Researcher: The target is molybdenum cofactor guanylyltransferase from Roseateles.

Target sequence: MRATALILCGGRATRMGGVDKPLQPFQGRALVHHVIERIAPQTGGRILISANRHLDDYRRLGHPVLPDPLPDFPGPLAGILAGLTALADARTASGPRLTDASDADGASPVDRGPDDRPPGDHSAGDRGPGDGNDRVGTDWLLVVGGDCPWLPTDLLDRLAAGLAPDHSAAMALGREAPGEPLRPQPLASLIHVRHRAGLAAALDAGERRVEGWLRSLPLARVAFDRPADERAFANINDRSELERLERLDRG

Starting minibinder: MNLDDVYDLVAEKIAKKLIKEGKKGMDSDEIYEFVAEYVSENKDEIIESMLKKLEEEGLDEEKEELLEGLNDMDEFIYVLSALTYDKLKKRR

In silico complex, binder last:
Amino acid sequence: MRATALILCGGRATRMGGVDKPLQPFQGRALVHHVIERIAPQTGGRILISANRHLDDYRRLGHPVLPDPLPDFPGPLAGILAGLTALADARTASGPRLTDASDADGASPVDRGPDDRPPGDHSAGDRGPGDGNDRVGTDWLLVVGGDCPWLPTDLLDRLAAGLAPDHSAAMALGREAPGEPLRPQPLASLIHVRHRAGLAAALDAGERRVEGWLRSLPLARVAFDRPADERAFANINDRSELERLERLDRG
Amino acid sequence: MNLDDVYDLVAEKIAKKLIKEGKKGMDSDEIYEFVAEYVSENKDEIIESMLKKLEEEGLDEEKEELLEGLNDMDEFIYVLSALTYDKLKKRR
Repeated sequence: MRATALILCGGRATRMGGVDKPLQPFQGRALVHHVIERIAPQTGGRILISANRHLDDYRRLGHPVLPDPLPDFPGPLAGILAGLTALADARTASGPRLTDASDADGASPVDRGPDDRPPGDHSAGDRGPGDGNDRVGTDWLLVVGGDCPWLPTDLLDRLAAGLAPDHSAAMALGREAPGEPLRPQPLASLIHVRHRAGLAAALDAGERRVEGWLRSLPLARVAFDRPADERAFANINDRSELERLERLDRG
Repeated sequence: MNLDDVYDLVAEKIAKKLIKEGKKGMDSDEIYEFVAEYVSENKDEIIESMLKKLEEEGLDEEKEELLEGLNDMDEFIYVLSALTYDKLKKRR
């Protein structure tokens, strides 16, 4: 499966002592740098960063940075909407040459080669790129938190493998510490681009919880219950926890 | 009714309190700080009222979802703050 990753680095829930948690050092580099290293091989380097502060710092990581479309109360659903919008735009933006559709008269019969698909000429309504219906973009957004340095290296493959034909989203179930029960991990999820408009409507109607919104979709729940997964979704609360995780990672 | 509706009921109560105290013009940071303090001072009462409402509606999965979500109090406060802000904005 081809997907684009969205790394959520914004919002108040990601703060640590007044500093963005994804920018905290972990083994000599920002936590988000480690997330990028884990995710980039899975998405072929297709990564978007959702952030609302320290934008220049996030831009130095070498990936597009998307601020939330709701500046008064930024949050994870607004970040996801920005990511889905970017995917939708990329699917239509690879040269939406309305073939002289600016002329809009359709009187140009010269575009009728034998292998001529309507040369992308008639999609005036949606700004859609030509008649291909799609572009080189991806249809799936892999959503992850910017503060999870041990995310599974097969996260995308396992989420995708959990999709039944009628599913259009997947969410990981994972342990936050060894020995704890599997719990929903809404910031380890895979979402089809078709949900962009529905998410915009949900935000307008007041939805703010990622898990609540995901539960309204045709959602696969995918267990991450192998021994290698036991720390993949660890919740980092302070610098002492970061130092402890650093020692575990070296051991 | 779902878990989001129960959050909305709590946010409505907080918005009414802010209006009564003459604070409907607060910005998003001020509302977040107010809600964080309000939740800190009234946590057990808020959570018990939410659980009671879910139980009255027979929403057992939503009860478990709420209890699991309380492991992340920052998100709990964020959601209530955002909803409160939306309600104040709609009134003015």

All structures and binding effects here come from computation, not measurement.

Does Y32W/A82M bind more tightly or more loosely than the starting design?

Modeller: Far more loosely, by prediction. Binder Tyr32 rests against target Arg12 and Phe73, whereas tryptophan keeps only Arg12. Methionine at binder position 82 retains alanine's neighbours, target Phe73 and Arg208. Either larger side chain may fit poorly, but their effects can't be separated.

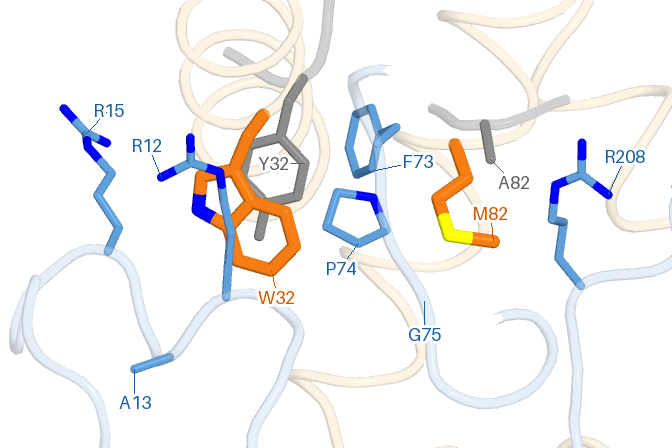
Y32W/A82M near target Arg12, Phe73 and Arg208, with old side chains gray, new ones orange and target residues blue. These views use one predicted model apiece and draw its polar contacts as dashes; a bond that most other predictions lack is treated as absent in the text.

Researcher: E61Q/L83A: good idea or bad?

Modeller: Bad; predicted binding drops. Binder residue 61 only grazes target Arg215 either way, but glutamine lacks the complementary charge. Shortening binder Leu83 removes light contact with target Gly206 and Arg208, and binder Tyr7 loses target Arg209. These peripheral residues may help seat their neighbours.

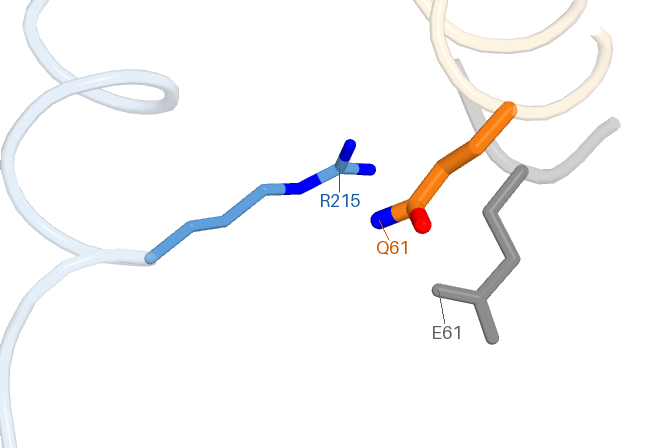
E61Q beside target Arg215.

Researcher: Is N71R/Y78E an upgrade over the parent?

Modeller: No, it's a predicted downgrade. The binder's new Arg71 forms salt bridges with target Glu176 and Glu180, but sits near the like-charged Arg183. At binder position 78, tyrosine's contact with the target stretch from Phe73 to Pro76 gives way to a salt bridge with Arg12. Added charge pairs don't guarantee a gain.

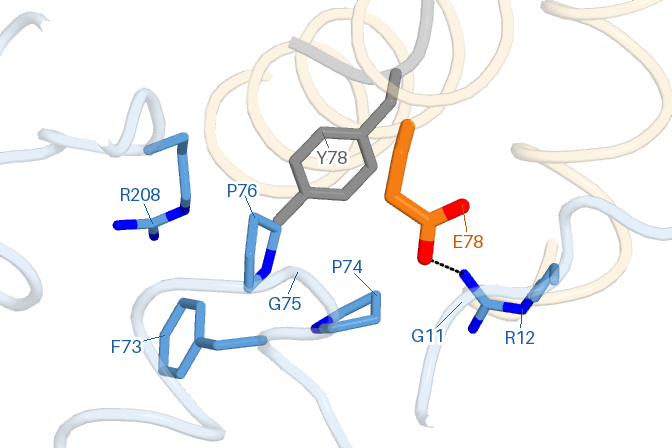
Y78E with target Arg12, Phe73 and Pro76.

Researcher: What's your verdict on E65D/L83V: help, hindrance or neither?

Modeller: A hindrance, in the model. Binder Glu65 pairs with target Arg209 and Arg215; aspartate keeps only Arg215, probably for lack of reach. Valine at binder position 83 also loses leucine's light contacts, so either mutation could be responsible.

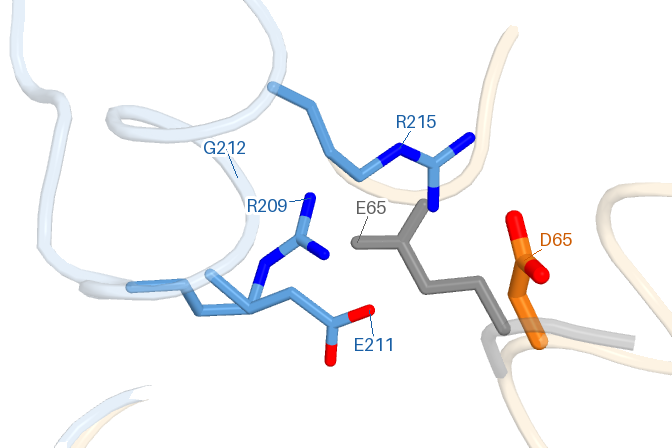
E65D near target Arg209 and Arg215.

Researcher: Does I47V/E68N make the binder stick better?

Modeller: Yes, predicted binding improves, and this variant becomes the parent. Binder Glu68 sits near target Glu211, acid against acid. Neutral asparagine instead hydrogen-bonds to Glu211 and to the backbone of target Pro184, while binder Glu75 gains a hydrogen bond to target Val210's backbone. Binder residue 47 has no lasting target contact, so relieved repulsion is the likelier explanation, though E68N isn't isolated.

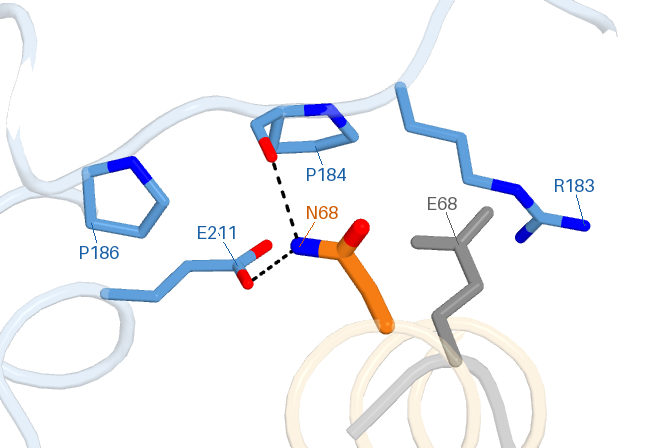
E68N beside target Pro184 and Glu211.

Researcher: Is Y78M/A82M a favourable change?

Modeller: No, it's computed to be unfavourable. Methionine at binder position 78 touches target Arg12 and Phe73 but gives up tyrosine's contacts with Pro74, Gly75, Pro76 and Arg208. Binder Met82 again finds no partners beyond alanine's. The flexible chains may cover this surface less well.

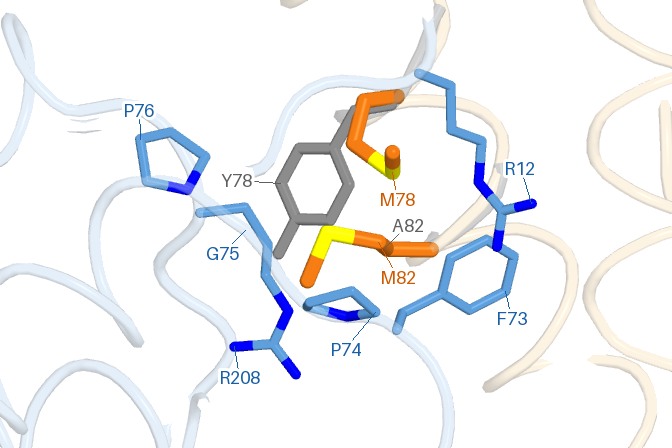
Y78M/A82M among target Arg12, Phe73, Pro76 and Arg208.

Researcher: Does S28L/D86W tighten or loosen binding?

Modeller: It's predicted to loosen it greatly. Binder Ser28 loses its hydrogen bond to target Asp72's backbone, and binder Asp86 its salt bridge with target Arg208. The replacements lie against target Pro74 and Gly206, respectively. The whole binder shifts, and its Asp29 and Tyr32 part from target Arg12, suggesting that the polar contacts help hold it in position.

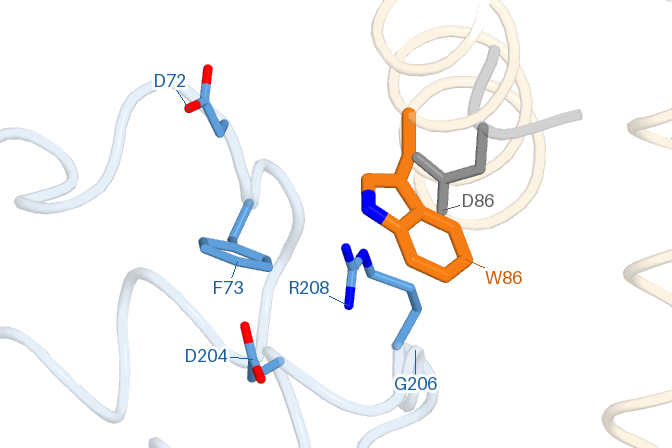
D86W near target Gly206 and Arg208.

Researcher: And N71H/Y78E, a good idea or a bad one?

Modeller: Good; predicted affinity rises, making this the parent. Binder Asn71 only brushes target Arg183, whereas histidine lies against it and forms a hydrogen bond. Binder Glu78 trades tyrosine's contacts for target Gly11 and Arg12, hydrogen-bonding to the latter's backbone. Binder Asp29 also gains a salt bridge with target Arg53.

Y78E appeared in the weaker variant with N71R, so mostly neutral histidine may suit Arg183 better than arginine does. The parent differs too, however, so neither mutation earns sole credit.

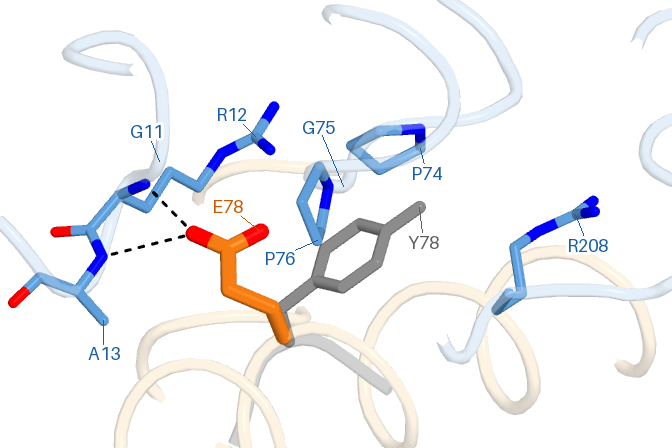
Y78E with target Gly11, Arg12 and Pro74.

Researcher: Would D44E/L67K be an upgrade?

Modeller: No, the prediction is a sideways move, and the parent stays. Neither binder position holds a contact with the target, before or after. The salt bridge from binder Asp29 to target Arg53 disappears, apparently at little cost.

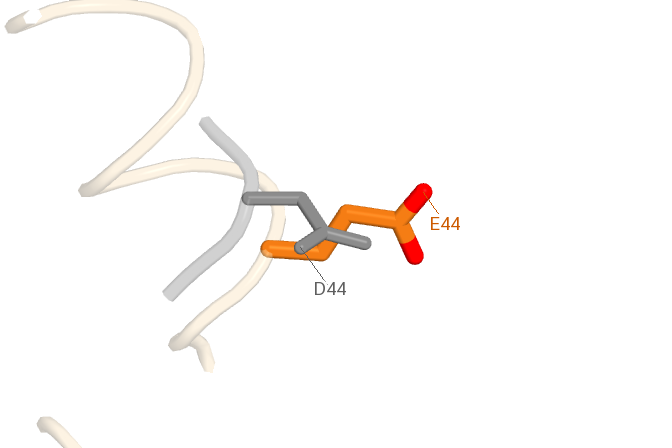
D44E, with no target residue close enough to draw.

Researcher: Does E75Y/E78I help or hinder?

Modeller: It's a large predicted hindrance. Tyrosine at binder position 75 preserves the contact with target Pro76 and the hydrogen bond to Val210's backbone. Isoleucine at binder position 78 loses target Gly11 and Arg12 and only skims the nearby surface. That lost grip may matter, as may removing acids from an arginine-rich site.

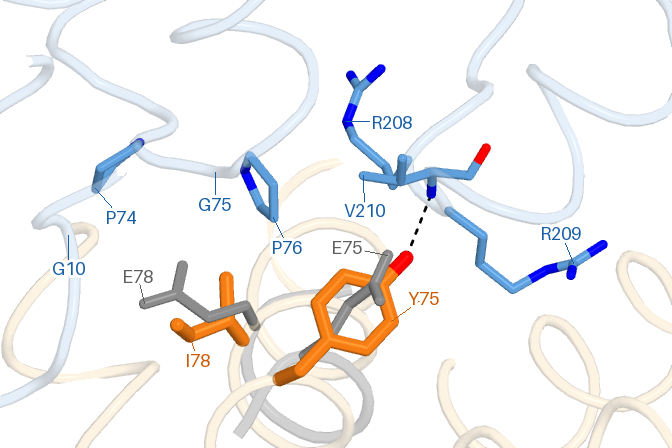
E75Y/E78I near target Gly75, Pro76 and Val210.

Researcher: Will the binder stick better with Y32W/A82K?

Modeller: No, computed binding is much worse. Tryptophan at binder position 32 touches target Arg12, Thr14 and Gly18, but lacks tyrosine's hydrogen bond to Ala13's backbone. Lysine at binder position 82 gives up alanine's close fit against target Pro74 and Arg208, perhaps through bulk or repulsion from the arginine.

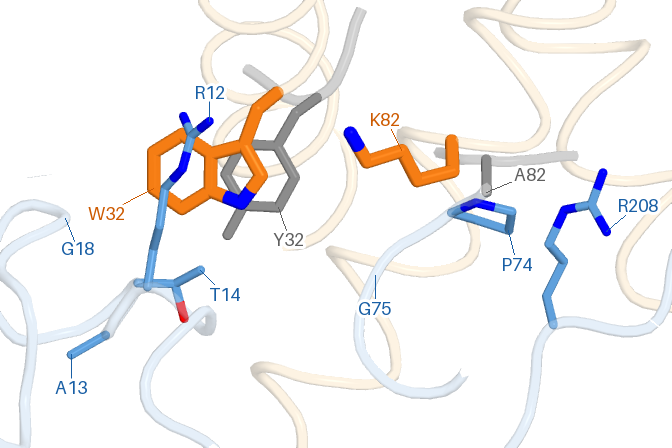
Y32W/A82K with target Arg12, Ala13, Pro74 and Arg208.

Researcher: Is D44E/L51Y favourable for binding?

Modeller: It's predicted to be neutral, so it isn't kept. Both positions lie in the binder's second helix and make no sustained target contact with either side chain.

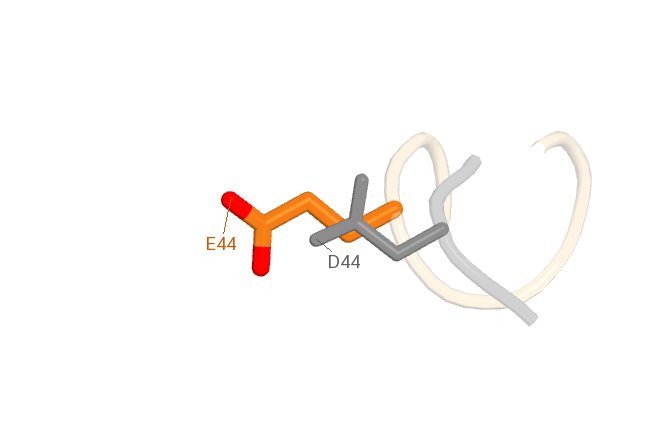
D44E, without any target residue in drawing range.

Researcher: Is binding tighter or looser with L3M/A82G?

Modeller: Looser, the model says. Binder residue 3 keeps its contact with target Arg209, but glycine at binder position 82 leaves Pro74 and scarcely reaches Arg208. Losing alanine's methyl group may leave a gap, and glycine can destabilise a helix, though L3M could also contribute.

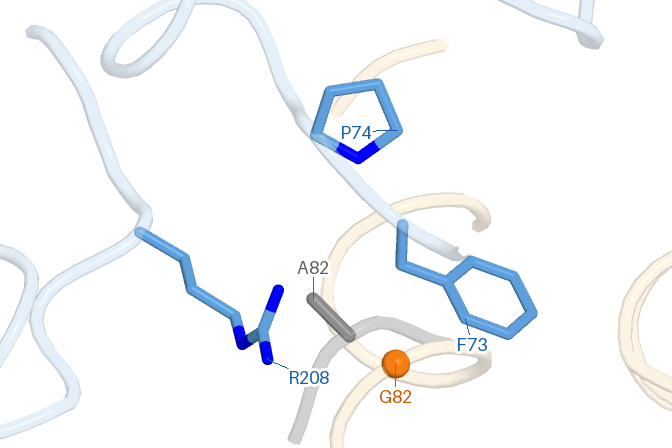
A82G beside target Phe73, Pro74 and Arg208.

Researcher: Is N68F/D74E a good idea?

Modeller: No, predicted binding falls sharply. Phenylalanine at binder position 68 leans on target Arg183 but cannot make asparagine's hydrogen bonds to Pro184 and Glu211. Glutamate at binder position 74 keeps the salt bridge with target Lys21, remains near the like-charged Asp147 and loses Ala13. The missing hydrogen bonds are a plausible cause, though not an isolated one.

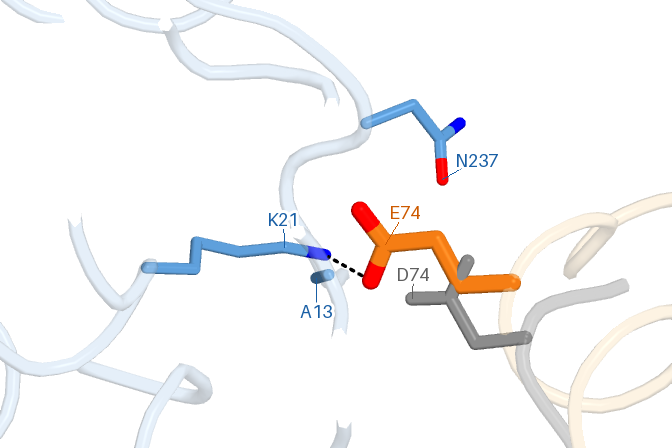
D74E near target Ala13 and Lys21.

Researcher: Which design is best overall?

Modeller: The one carrying I47V/E68N/N71H/Y78E, which is predicted to bind better than the start, with a confidently modelled interface.

Its sequence: MNLDDVYDLVAEKIAKKLIKEGKKGMDSDEIYEFVAEYVSENKDEIVESMLKKLEEEGLDEEKEELLNGLHDMDEFIEVLSALTYDKLKKRR

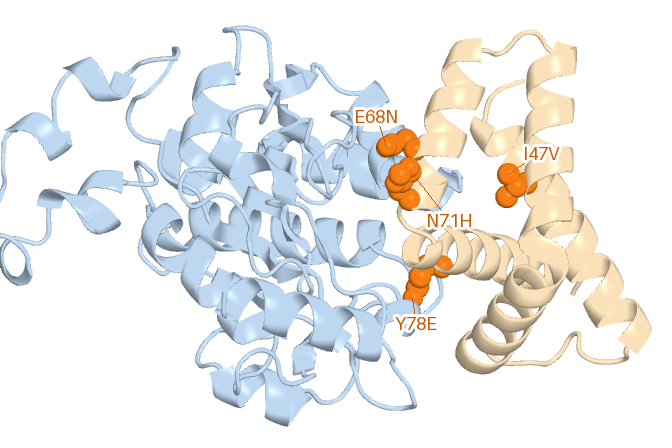
The final complex, with the target pale blue, the binder pale orange and side chains that differ from the start as orange spheres.

Researcher: What does this target want from a binder?

Modeller: The predictions favour acids facing its basic residues: binder Asp29 at target Arg12, Asp4 at Arg209, Glu65 reaching both Arg209 and Arg215, Asp74 at Lys21 and Asp86 at Arg208. Where the target is acidic, the preference changes: binder Asn68 suits target Glu211, while binder Tyr85 and Lys89 meet target Asp72.

They also favour hydrogen-bonding side chains, with binder His71 at target Arg183, and binder Ser28, Tyr32 and Glu78 around target Arg12 and Ala13. A small alanine at binder position 82 fits against target Pro74 and Arg208.

Since the mutations come in pairs, individual preferences remain inferences. On the binder, the predictions argue against an acid at 68, shorter side chains at 65 and 83, tryptophan at 32, and methionine, lysine or glycine at 82. Above all, they discourage trading hydrogen bonds and salt bridges for hydrophobic bulk.